# An antibody Fv against a TGS domain-containing protein

The binder covers a helical face of a TGS domain-containing protein from Gammaproteobacteria, together with a neighbouring strand and loops that mix hydrophobic and charged side chains.

Target sequence: LAHGSNPEEFLEHTKLELFSDQVYCFTPKGRLIALPRKAICIDFAYAVHTDIGNHCSRARINGVERPLVTELQNGDGVALA

Starting Fv: VH: QVHLEESGGGLVKPGGSLRLSCVASGFTIGDYPISWIRQAPGKGLEWLSYIFMKLGYPSNADSMKGRFTISRDNARSSLYLQVHSLRVEDTAVYYCARIGYAPGHPSKYFDHWGQGTLVTVSS VL: QSALTQPPSASGTPGQRVTISCSGSSSNIGKDLVHWYQQLPGTAPKLLIYSNNERPSGVPDRFSGSRSGTSASLAISGLRSEDEADYYCAAWDVSTGEAVFGTGTKVTVL

Modelled complex:
């Protein structure tokens, strides 16, 4: 969940999440990746690059290791290994 | 060479059940999602589901609404579609297809298809 | 499940260029990539074009694709009798996470 100290930023993230027809996730460097609803970590990996999709074996979502088939949520930070 | 072969179709009465099978060969099955797609006679294509074969996690169309269950058996290089409470409108050729990912994009396409297996639901 | 709209038929003589339109929406063609499948009579579909305009190995360069806005197009130049088939566009709808196919276009070679 977003925990920003700025109430206006929190409200904008909430509005984006409520009205978005896509799922927006971030790479560790902060690159925004737009994904369809129900997308999983594997979809994120291929959206970053084909080589990453073909060779990744693990994912961390917001710092926690998760299976590659984990469904992503708006605002997730996703790191792939 | 990539090969997919469906089986398990046939004639069934409304309300009945069938288990469709898809056997894959010529590639490392765990590296790919594999999908079920159907085509009613004289009609277009309808996507039903896919499953990531290695971890067994499915993605299903809303139209499946608990009547269709996708599963897999990696030891047999096989994908299954269990179809319950069949209706006349479920009459179709059912295909399995391997999924490829678009380079640098989350989009997916069906790069290899089986020959299909016909399910006829007749009252 | 919604479908992408295609003309039901198209025709040409050998050597002609035939185009097939595919109309969708902002949640599918407008945000996703378009893929095309060829289904020869009595056979399963075969991948023809992926990622808007990429040809898989073995597909001749007389097949080409494009996407603009919420629409896509498949072009067949140098039409041959073996091109007589049904053609389907496809995309993923980002709002549902589901694949959607076009209604299909039957190409007839005169």
């Amino acid at each position: 969940l977003a925990h920003g100290s700025n109430p206006e930023e929190f409200l904008e993230h909430t509005k984006l999440e409520l009205f978005s027809d896509q799922v927006y996730c971030f790479t560790p460097k902060g690159r925004l990746i737009a994904l369809p609803r129900k997308a999983i970590c594997i979809d994120f990996a291929y959206a970053v690059h084909t080589d990453i999709g073909n060779h990744c074996s693990r994912a961390r979502i917001n710092g926690v290791e998760r299976p590659l088939v984990t469904e992503l949520q708006n605002g997730d930070g996703v790191a792939l290994a | 060479q990539v090969h997919l072969e469906e089986s398990g179709g046939g004639l069934v009465k409304p309300g009945g059940s069938l288990r469709l099978s898809c056997v894959a060969s010529g590639f490392t099955i765990g590296d790919y999602p594999i999908s079920w797609i159907r085509q009613a006679p004289g009609k277009g294509l309808e996507w039903l589901s896919y499953i990531f074969m290695k971890l067994g996690y499915p993605s299903n169309a809303d139209s499946m609404k608990g009547r269709f269950t996708i599963s897999r058996d990696n030891a047999r290089s096989s994908l299954y579609l269990q179809v319950h409470s069949l209706r006349v409108e479920d009459t179709a050729v059912y295909y399995c297809a391997r999924i490829g990912y678009a380079p640098g994009h989350p989009s997916k396409y069906f790069d290899h298809w089986g020959q299909g297996t016909l399910v006829t639901v007749s009252s | 499940q919604s479908a992408l709209t295609q003309p039901p038929s198209a025709s040409g003589t050998p050597g002609q260029r035939v185009t097939i339109s595919c109309s969708g929406s902002s949640s599918n063609i407008g945000k996703d990539l378009v893929h095309w499948y060829q289904q020869l009579p009595g056979t399963a579909p075969k991948l023809l074009i992926y990622s808007n305009n990429e040809r898989p190995s073995g597909v001749p360069d007389r097949f080409s694709g494009s996407r603009s806005g919420t629409s896509a197009s498949l072009a067949i130049s140098g039409l041959r009798s073996e091109d007589e088939a049904d053609y389907y566009c496809a995309a993923w709808d980002v709002s549902t996470g589901e694949a959607v196919f076009g209604t299909g276009t039957k190409v007839t070679v005169l």

The prefixes H: and L: mark the binder's heavy and light chains, and target residues have no prefix. Numbering is sequential along each chain. All structures and outcomes reflect a model's predictions rather than laboratory measurements.

Initially, H:Tyr101 and H:Lys108 of CDR-H3 converge on Asp43, CDR-H2 covers Ile40, Ile42 and Val69, and the light chain meets the loops around Asp21 and Pro36. Each candidate is made from, and compared with, the incumbent, the best design so far.

## The surroundings of Asp43 and Asp21

Candidate 1 combines H:Tyr50→Phe, H:Tyr101→Phe and L:Ser95→Phe, and is predicted to impair binding severely. In the incumbent, H:Tyr101 hydrogen-bonds to Asp43 and lies against Tyr46, H:Tyr50 grazes Asp43, and L:Ser95 rests on Asp21. The variant has no reliable pose. Removing three hydroxyls near carboxylates is a plausible cause, but their contributions cannot be separated.

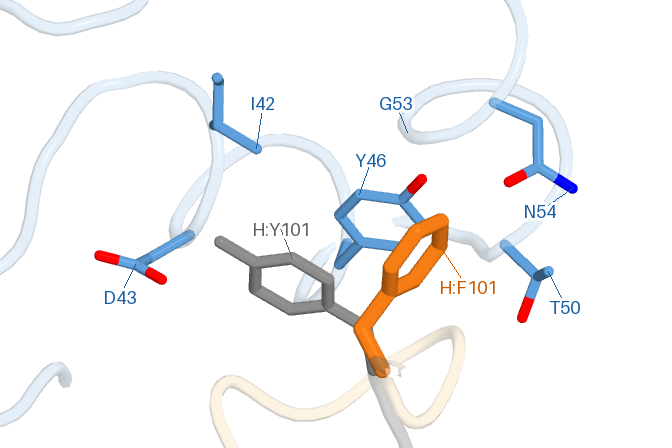
H:Tyr101→Phe overlaid on the incumbent's pose near Asp43 and Tyr46, with the old side chain gray, the new one orange and target residues blue. Throughout, dashed lines are the polar contacts of just the one model drawn; some don't hold up in repeat predictions, and the text doesn't count them.

Candidate 2, H:Tyr101→Asn alone, is far inferior by the score. The model can no longer place the Fv with confidence. Asparagine can donate hydrogen bonds, but is probably too short to reach Asp43 and has no ring to set against Tyr46.

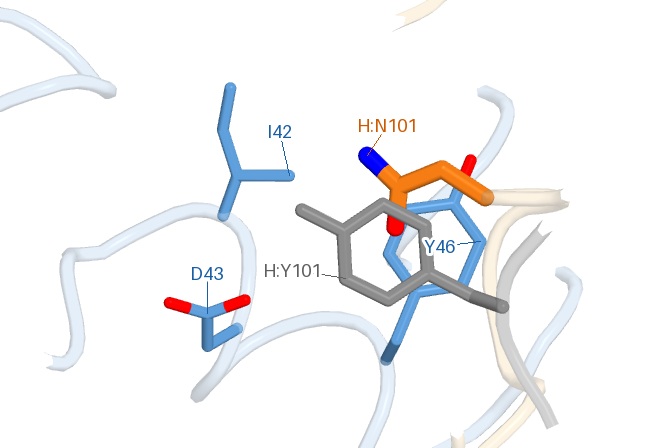
H:Tyr101→Asn overlaid on the incumbent's pose, with Ile42, Asp43 and Tyr46.

For candidate 3, with H:Gly104→Lys, H:His105→Arg and L:Ser95→Arg, the predicted effect is strongly negative. The original heavy-chain pair only brushes Tyr46 and Ala47, while the serine contacts Asp21. No dependable pose emerges, suggesting that long cationic side chains fit poorly at one or more of these sites.

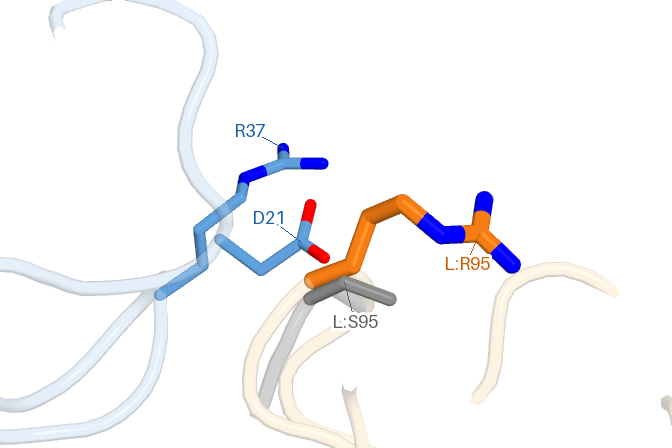
L:Ser95→Arg beside Asp21 and Arg37.

Candidate 4 carries H:Tyr50→Lys and is expected to hurt greatly. The tyrosine has only marginal contact with Asp43, yet the complex becomes uncertain without it. Its ring may support the surrounding loops, and lysine might introduce a poorly solvated charge.

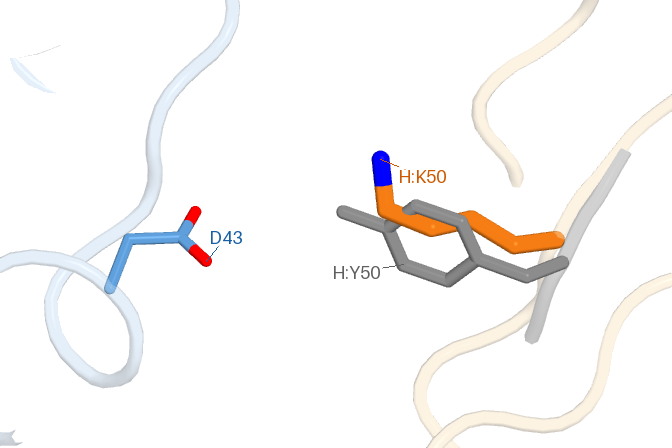
H:Tyr50→Lys overlaid on the incumbent's pose, near Asp43.

## The edges at Val69, Thr50 and Arg37

Candidate 5 combines H:Leu55→Asp, H:Pro58→Ala and H:Pro103→Glu, and is predicted to improve binding greatly. H:Asp55 lies against Val69 as the leucine does, position H:58 still has no persistent target contact, and position H:103 still only grazes Thr50. These contacts do not explain the gain, though replacing two prolines might let the loops settle differently. All three substitutions enter the new incumbent.

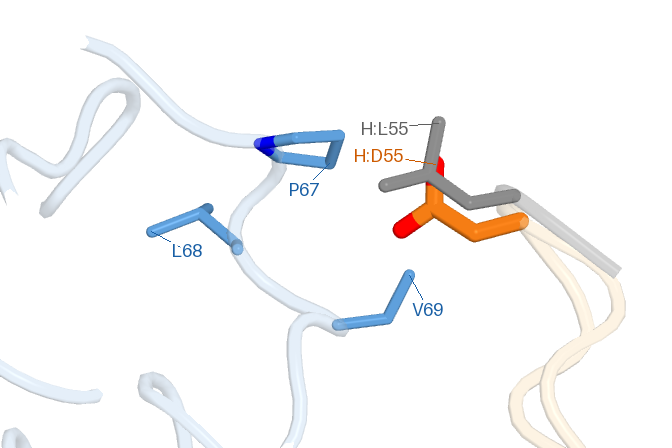
H:Leu55→Asp beside Pro67, Leu68 and Val69.

Candidate 6, L:Gly97→Ser, is inferior by the score. Glycine skims Pro36 and Arg37, whereas serine hydrogen-bonds to the Arg37 backbone and leans on Lys38. The added contacts do not account for the loss; the loop may favor a conformation more accessible to glycine.

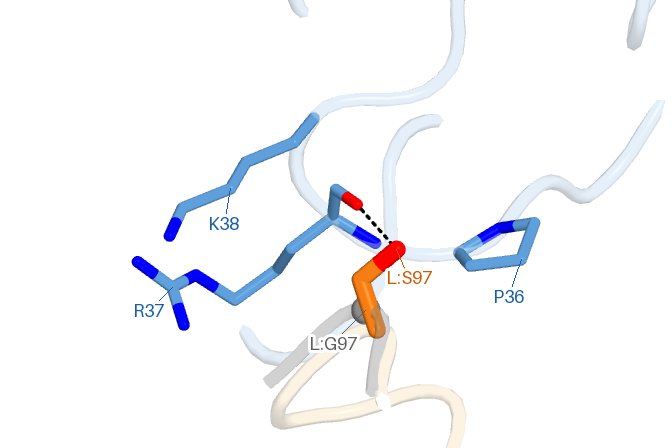
L:Gly97→Ser with Pro36, Arg37 and Lys38.

## The contacts of CDR-H3 and CDR-L3

Candidate 7 pairs H:Lys108→Arg with L:Ser95→Gly and is expected to hurt badly. In the incumbent, the lysine forms a salt bridge with Asp43, and the serine now only brushes Asp21 and Arg37. The variant cannot be placed reliably, although its charge is conserved. Either the broader guanidinium group or a more flexible CDR-L3 could be responsible.

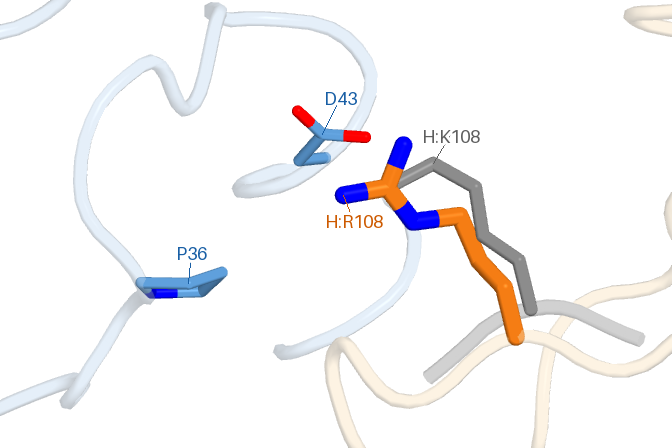
H:Lys108→Arg near Pro36 and Asp43.

The predicted effect of candidate 8, H:His105→Tyr, is strongly negative. The histidine shares a main-chain hydrogen bond with Tyr46, and the variant yields no trustworthy pose. Tyrosine offers the same backbone groups, so the difficulty presumably lies in accommodating its larger ring.

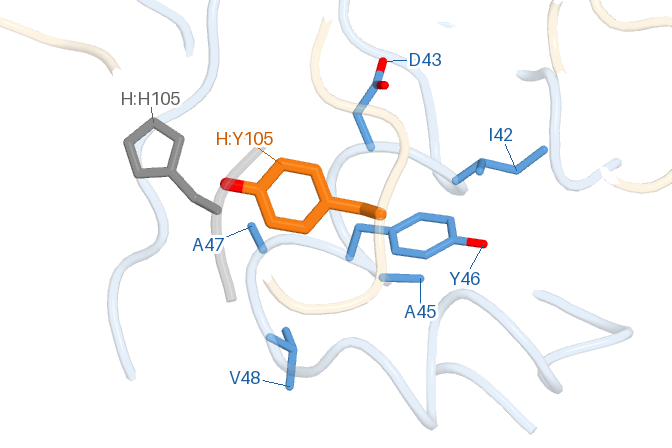
H:His105→Tyr overlaid on the incumbent's pose, near Asp43, Tyr46 and Ala47.

Candidate 9 introduces H:Tyr101→Asn, L:Val94→Leu and L:Ser95→Met, and is predicted to impair binding severely. In the incumbent, H:Tyr101 spans Ile42, Asp43 and Tyr46, L:Val94 sits against Gln22 and Pro36, and L:Ser95 makes only glancing contacts. The new pose is uncertain. The asparagine already has this effect alone in candidate 2, so little can be inferred about the light-chain substitutions.

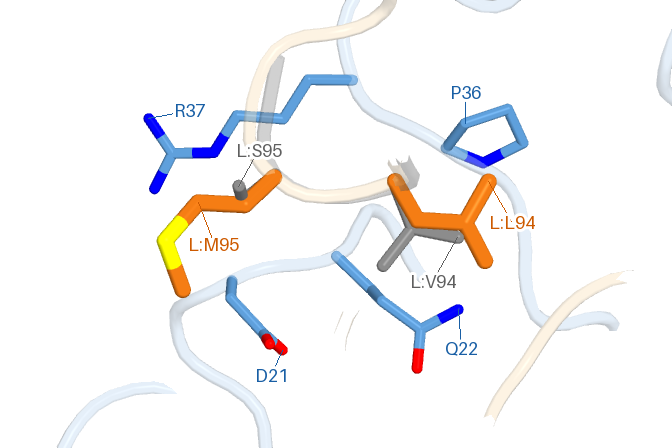
L:Val94→Leu and L:Ser95→Met overlaid on the incumbent's pose, with Asp21, Gln22, Pro36 and Arg37.

Candidate 10, L:Val94→Arg, is far inferior by the score. Arginine keeps the valine's contacts with Gln22 and Pro36 and its main-chain bond to Arg37. It also hydrogen-bonds to Gln22, while L:Ser95 gains a main-chain bond to Asp21. The contacts leave the loss unexplained, although confining a long charged side chain may cost more than these bonds return.

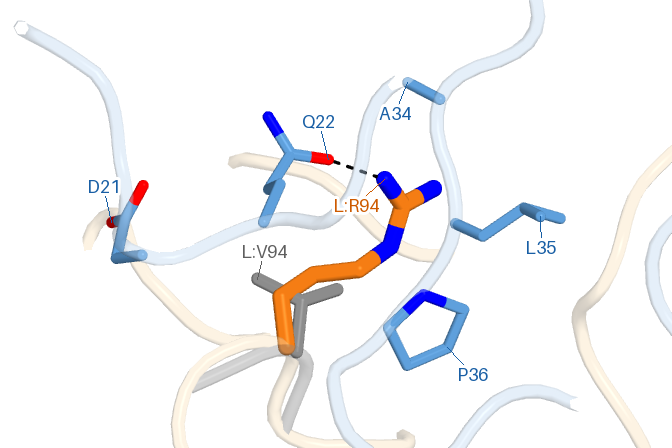
L:Val94→Arg near Asp21, Gln22 and Pro36.

## CDR-H2 at Val69 and Lys38

Candidate 11, H:Asp55→Glu, is superior by the score and becomes the incumbent. Both residues rest against Val69. The extra methylene may improve packing while letting the carboxylate reach solvent. Leucine also contacts Val69, but is never compared with either acid in isolation.

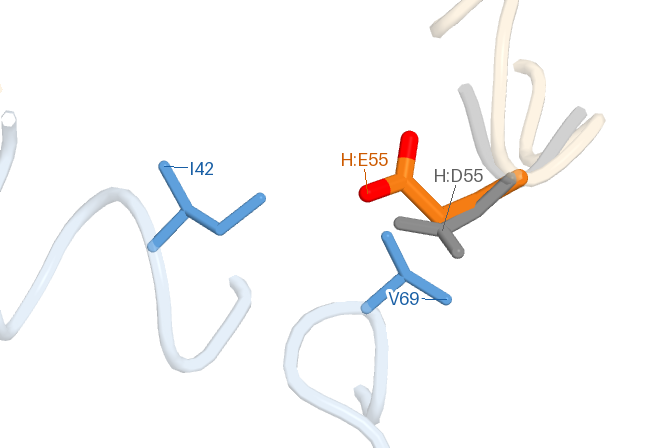
H:Asp55→Glu with Ile42 and Val69.

Candidate 12 pairs H:Ser59→Asp with L:Asp93→Gly, and its predicted effect is negative. H:Asp59 turns a faint contact with Lys38 into a salt bridge, and H:Asp62 regains the bridge to Lys38 that it has in the starting design. L:Gly93 grazes Pro36, whereas the aspartate has no lasting target contact. Crowded carboxylates or a less ordered CDR-L3 may outweigh the new ion pairs.

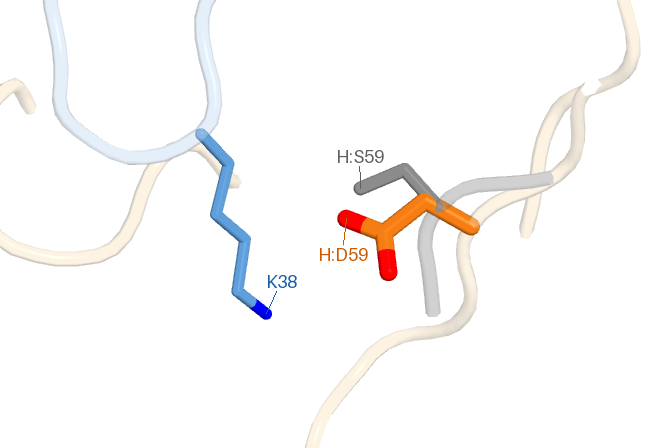
H:Ser59→Asp beside Lys38.

## The helical face and its flanking loops

Candidate 13, with H:Gly100→Leu and H:Glu103→Asp, is expected to help, and both substitutions are carried forward. The shorter acid hydrogen-bonds to Thr50, which glutamate only brushes. This bond is a plausible source of the gain. Neither residue at H:100 makes steady contact with the target, but leucine could contribute by stiffening the loop.

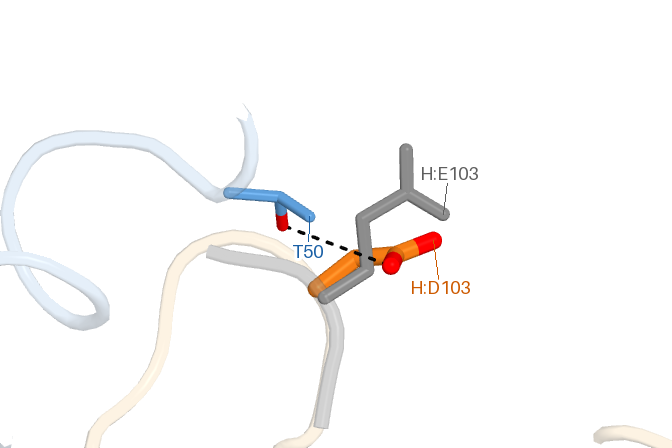
H:Glu103→Asp beside Thr50.

Candidate 14 combines L:Val94→Ile and L:Ser95→Asp, and is predicted to impair binding greatly. Isoleucine retains the contacts with Gln22, Pro36 and Arg37 but loses the one with Asp21. L:Asp95 gives up the serine's packing and main-chain bond with Asp21, and the salt bridge from L:Lys31 to Asp21 also disappears. Repulsion between the aspartates would fit these losses, though neither substitution is tested alone.

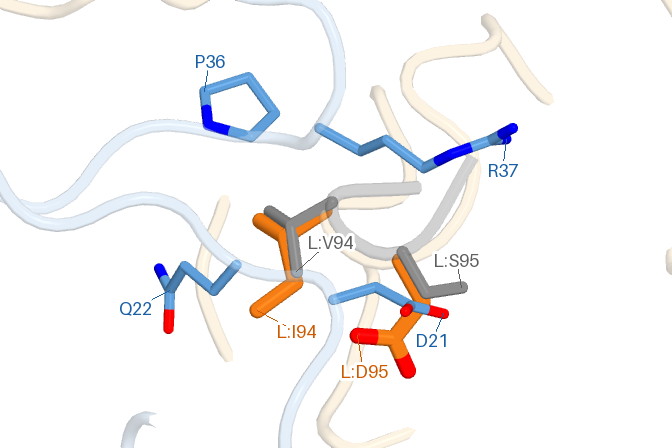
L:Val94→Ile and L:Ser95→Asp with Asp21, Gln22, Pro36 and Arg37.

Candidate 15 applies H:His105→Tyr to the current incumbent and is far inferior by the score. This time a pose is obtained, in which the main-chain bond to Tyr46 persists and L:Glu98 gains a salt bridge to Lys38. These contacts do not explain the penalty, but its recurrence in a second background suggests that tyrosine suits this position poorly.

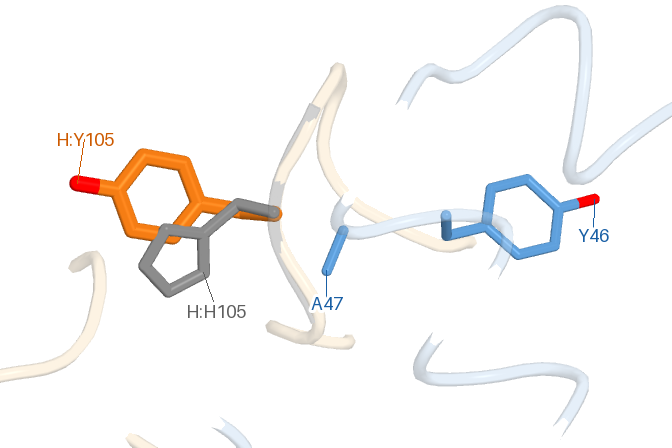
H:His105→Tyr beside Tyr46 and Ala47.

For candidate 16, H:Pro106→Tyr, the predicted effect is about neutral, and the incumbent keeps proline. Both rings lie against Leu35 and Pro36, but tyrosine loses the contact with Ala47. This nonpolar patch appears to accept either shape.

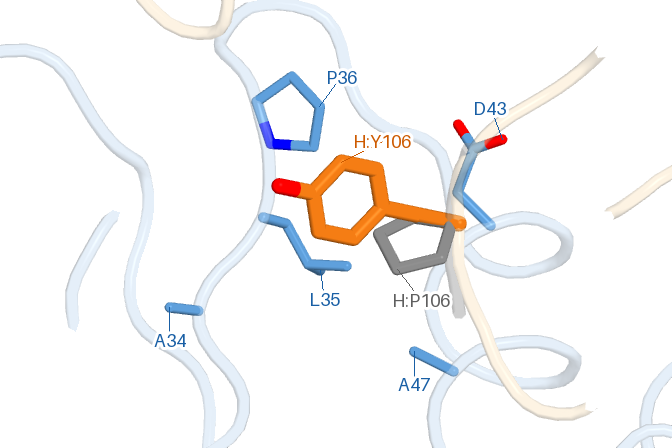
H:Pro106→Tyr near Leu35, Pro36 and Ala47.

Candidate 17 pairs H:Phe52→Arg with H:Gly104→Trp and is expected to hurt severely. In the incumbent, the phenylalanine covers Ile40 and Ile42, and the glycine backbone hydrogen-bonds to Thr50. The model settles on no reliable arrangement for the variant. A charge on the hydrophobic patch or an indole in the closely fitted loop tip could each be the cause.

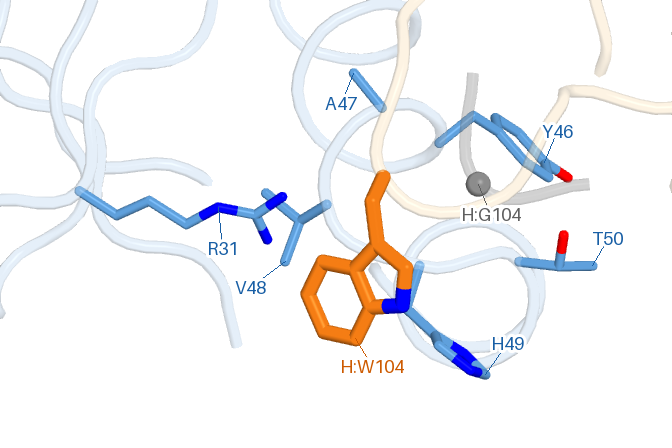
H:Gly104→Trp near Tyr46, Ala47 and Thr50.

## The whole interface

The best design is candidate 13, which is far superior to the start by the score. Its net substitutions are H:Leu55→Glu, H:Pro58→Ala, H:Gly100→Leu and H:Pro103→Asp, and its interface is predicted with confidence.

Final Fv: VH: QVHLEESGGGLVKPGGSLRLSCVASGFTIGDYPISWIRQAPGKGLEWLSYIFMKEGYASNADSMKGRFTISRDNARSSLYLQVHSLRVEDTAVYYCARILYADGHPSKYFDHWGQGTLVTVSS VL: QSALTQPPSASGTPGQRVTISCSGSSSNIGKDLVHWYQQLPGTAPKLLIYSNNERPSGVPDRFSGSRSGTSASLAISGLRSEDEADYYCAAWDVSTGEAVFGTGTKVTVL

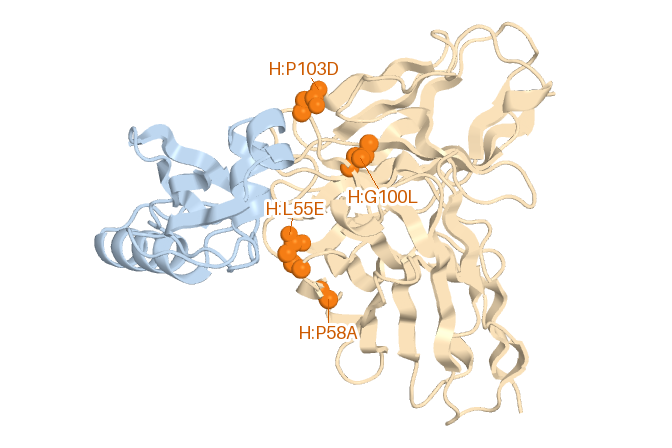
The final complex, with the target pale blue, the binder pale orange and side chains that differ from the start as orange spheres.

The predictions favor a binder that meets Asp43 with a tyrosine at H:101 and a lysine at H:108, the tyrosine also covering Ile42 and Tyr46. The tip of CDR-H3 follows the helix, with a short acid at H:103 and the H:Gly104 backbone bonding to Thr50, and the H:His105 backbone bonding to Tyr46. Either proline or tyrosine at H:106 serves against Leu35 and Pro36.

Around this core, the favored design covers Ile40, Ile42 and Val69 with the aromatic H:Phe52 and H:Tyr57, the latter also hydrogen-bonding to Glu71. Glutamate is preferred to aspartate at H:55. H:Asp62 pairs with Lys38 and L:Lys31 with Asp21, while the compact L:Val94 and L:Ser95 make main-chain bonds to Arg37 and Asp21.

Single substitutions argue against asparagine at H:101, lysine at H:50, tyrosine at H:105, arginine at L:94 and serine at L:97. Combined substitutions warn, less conclusively, against an acid at L:95, a charge at H:52 and bulk at H:104. On this surface, the predictions favor preserving the fit of the loops over simply adding polar contacts.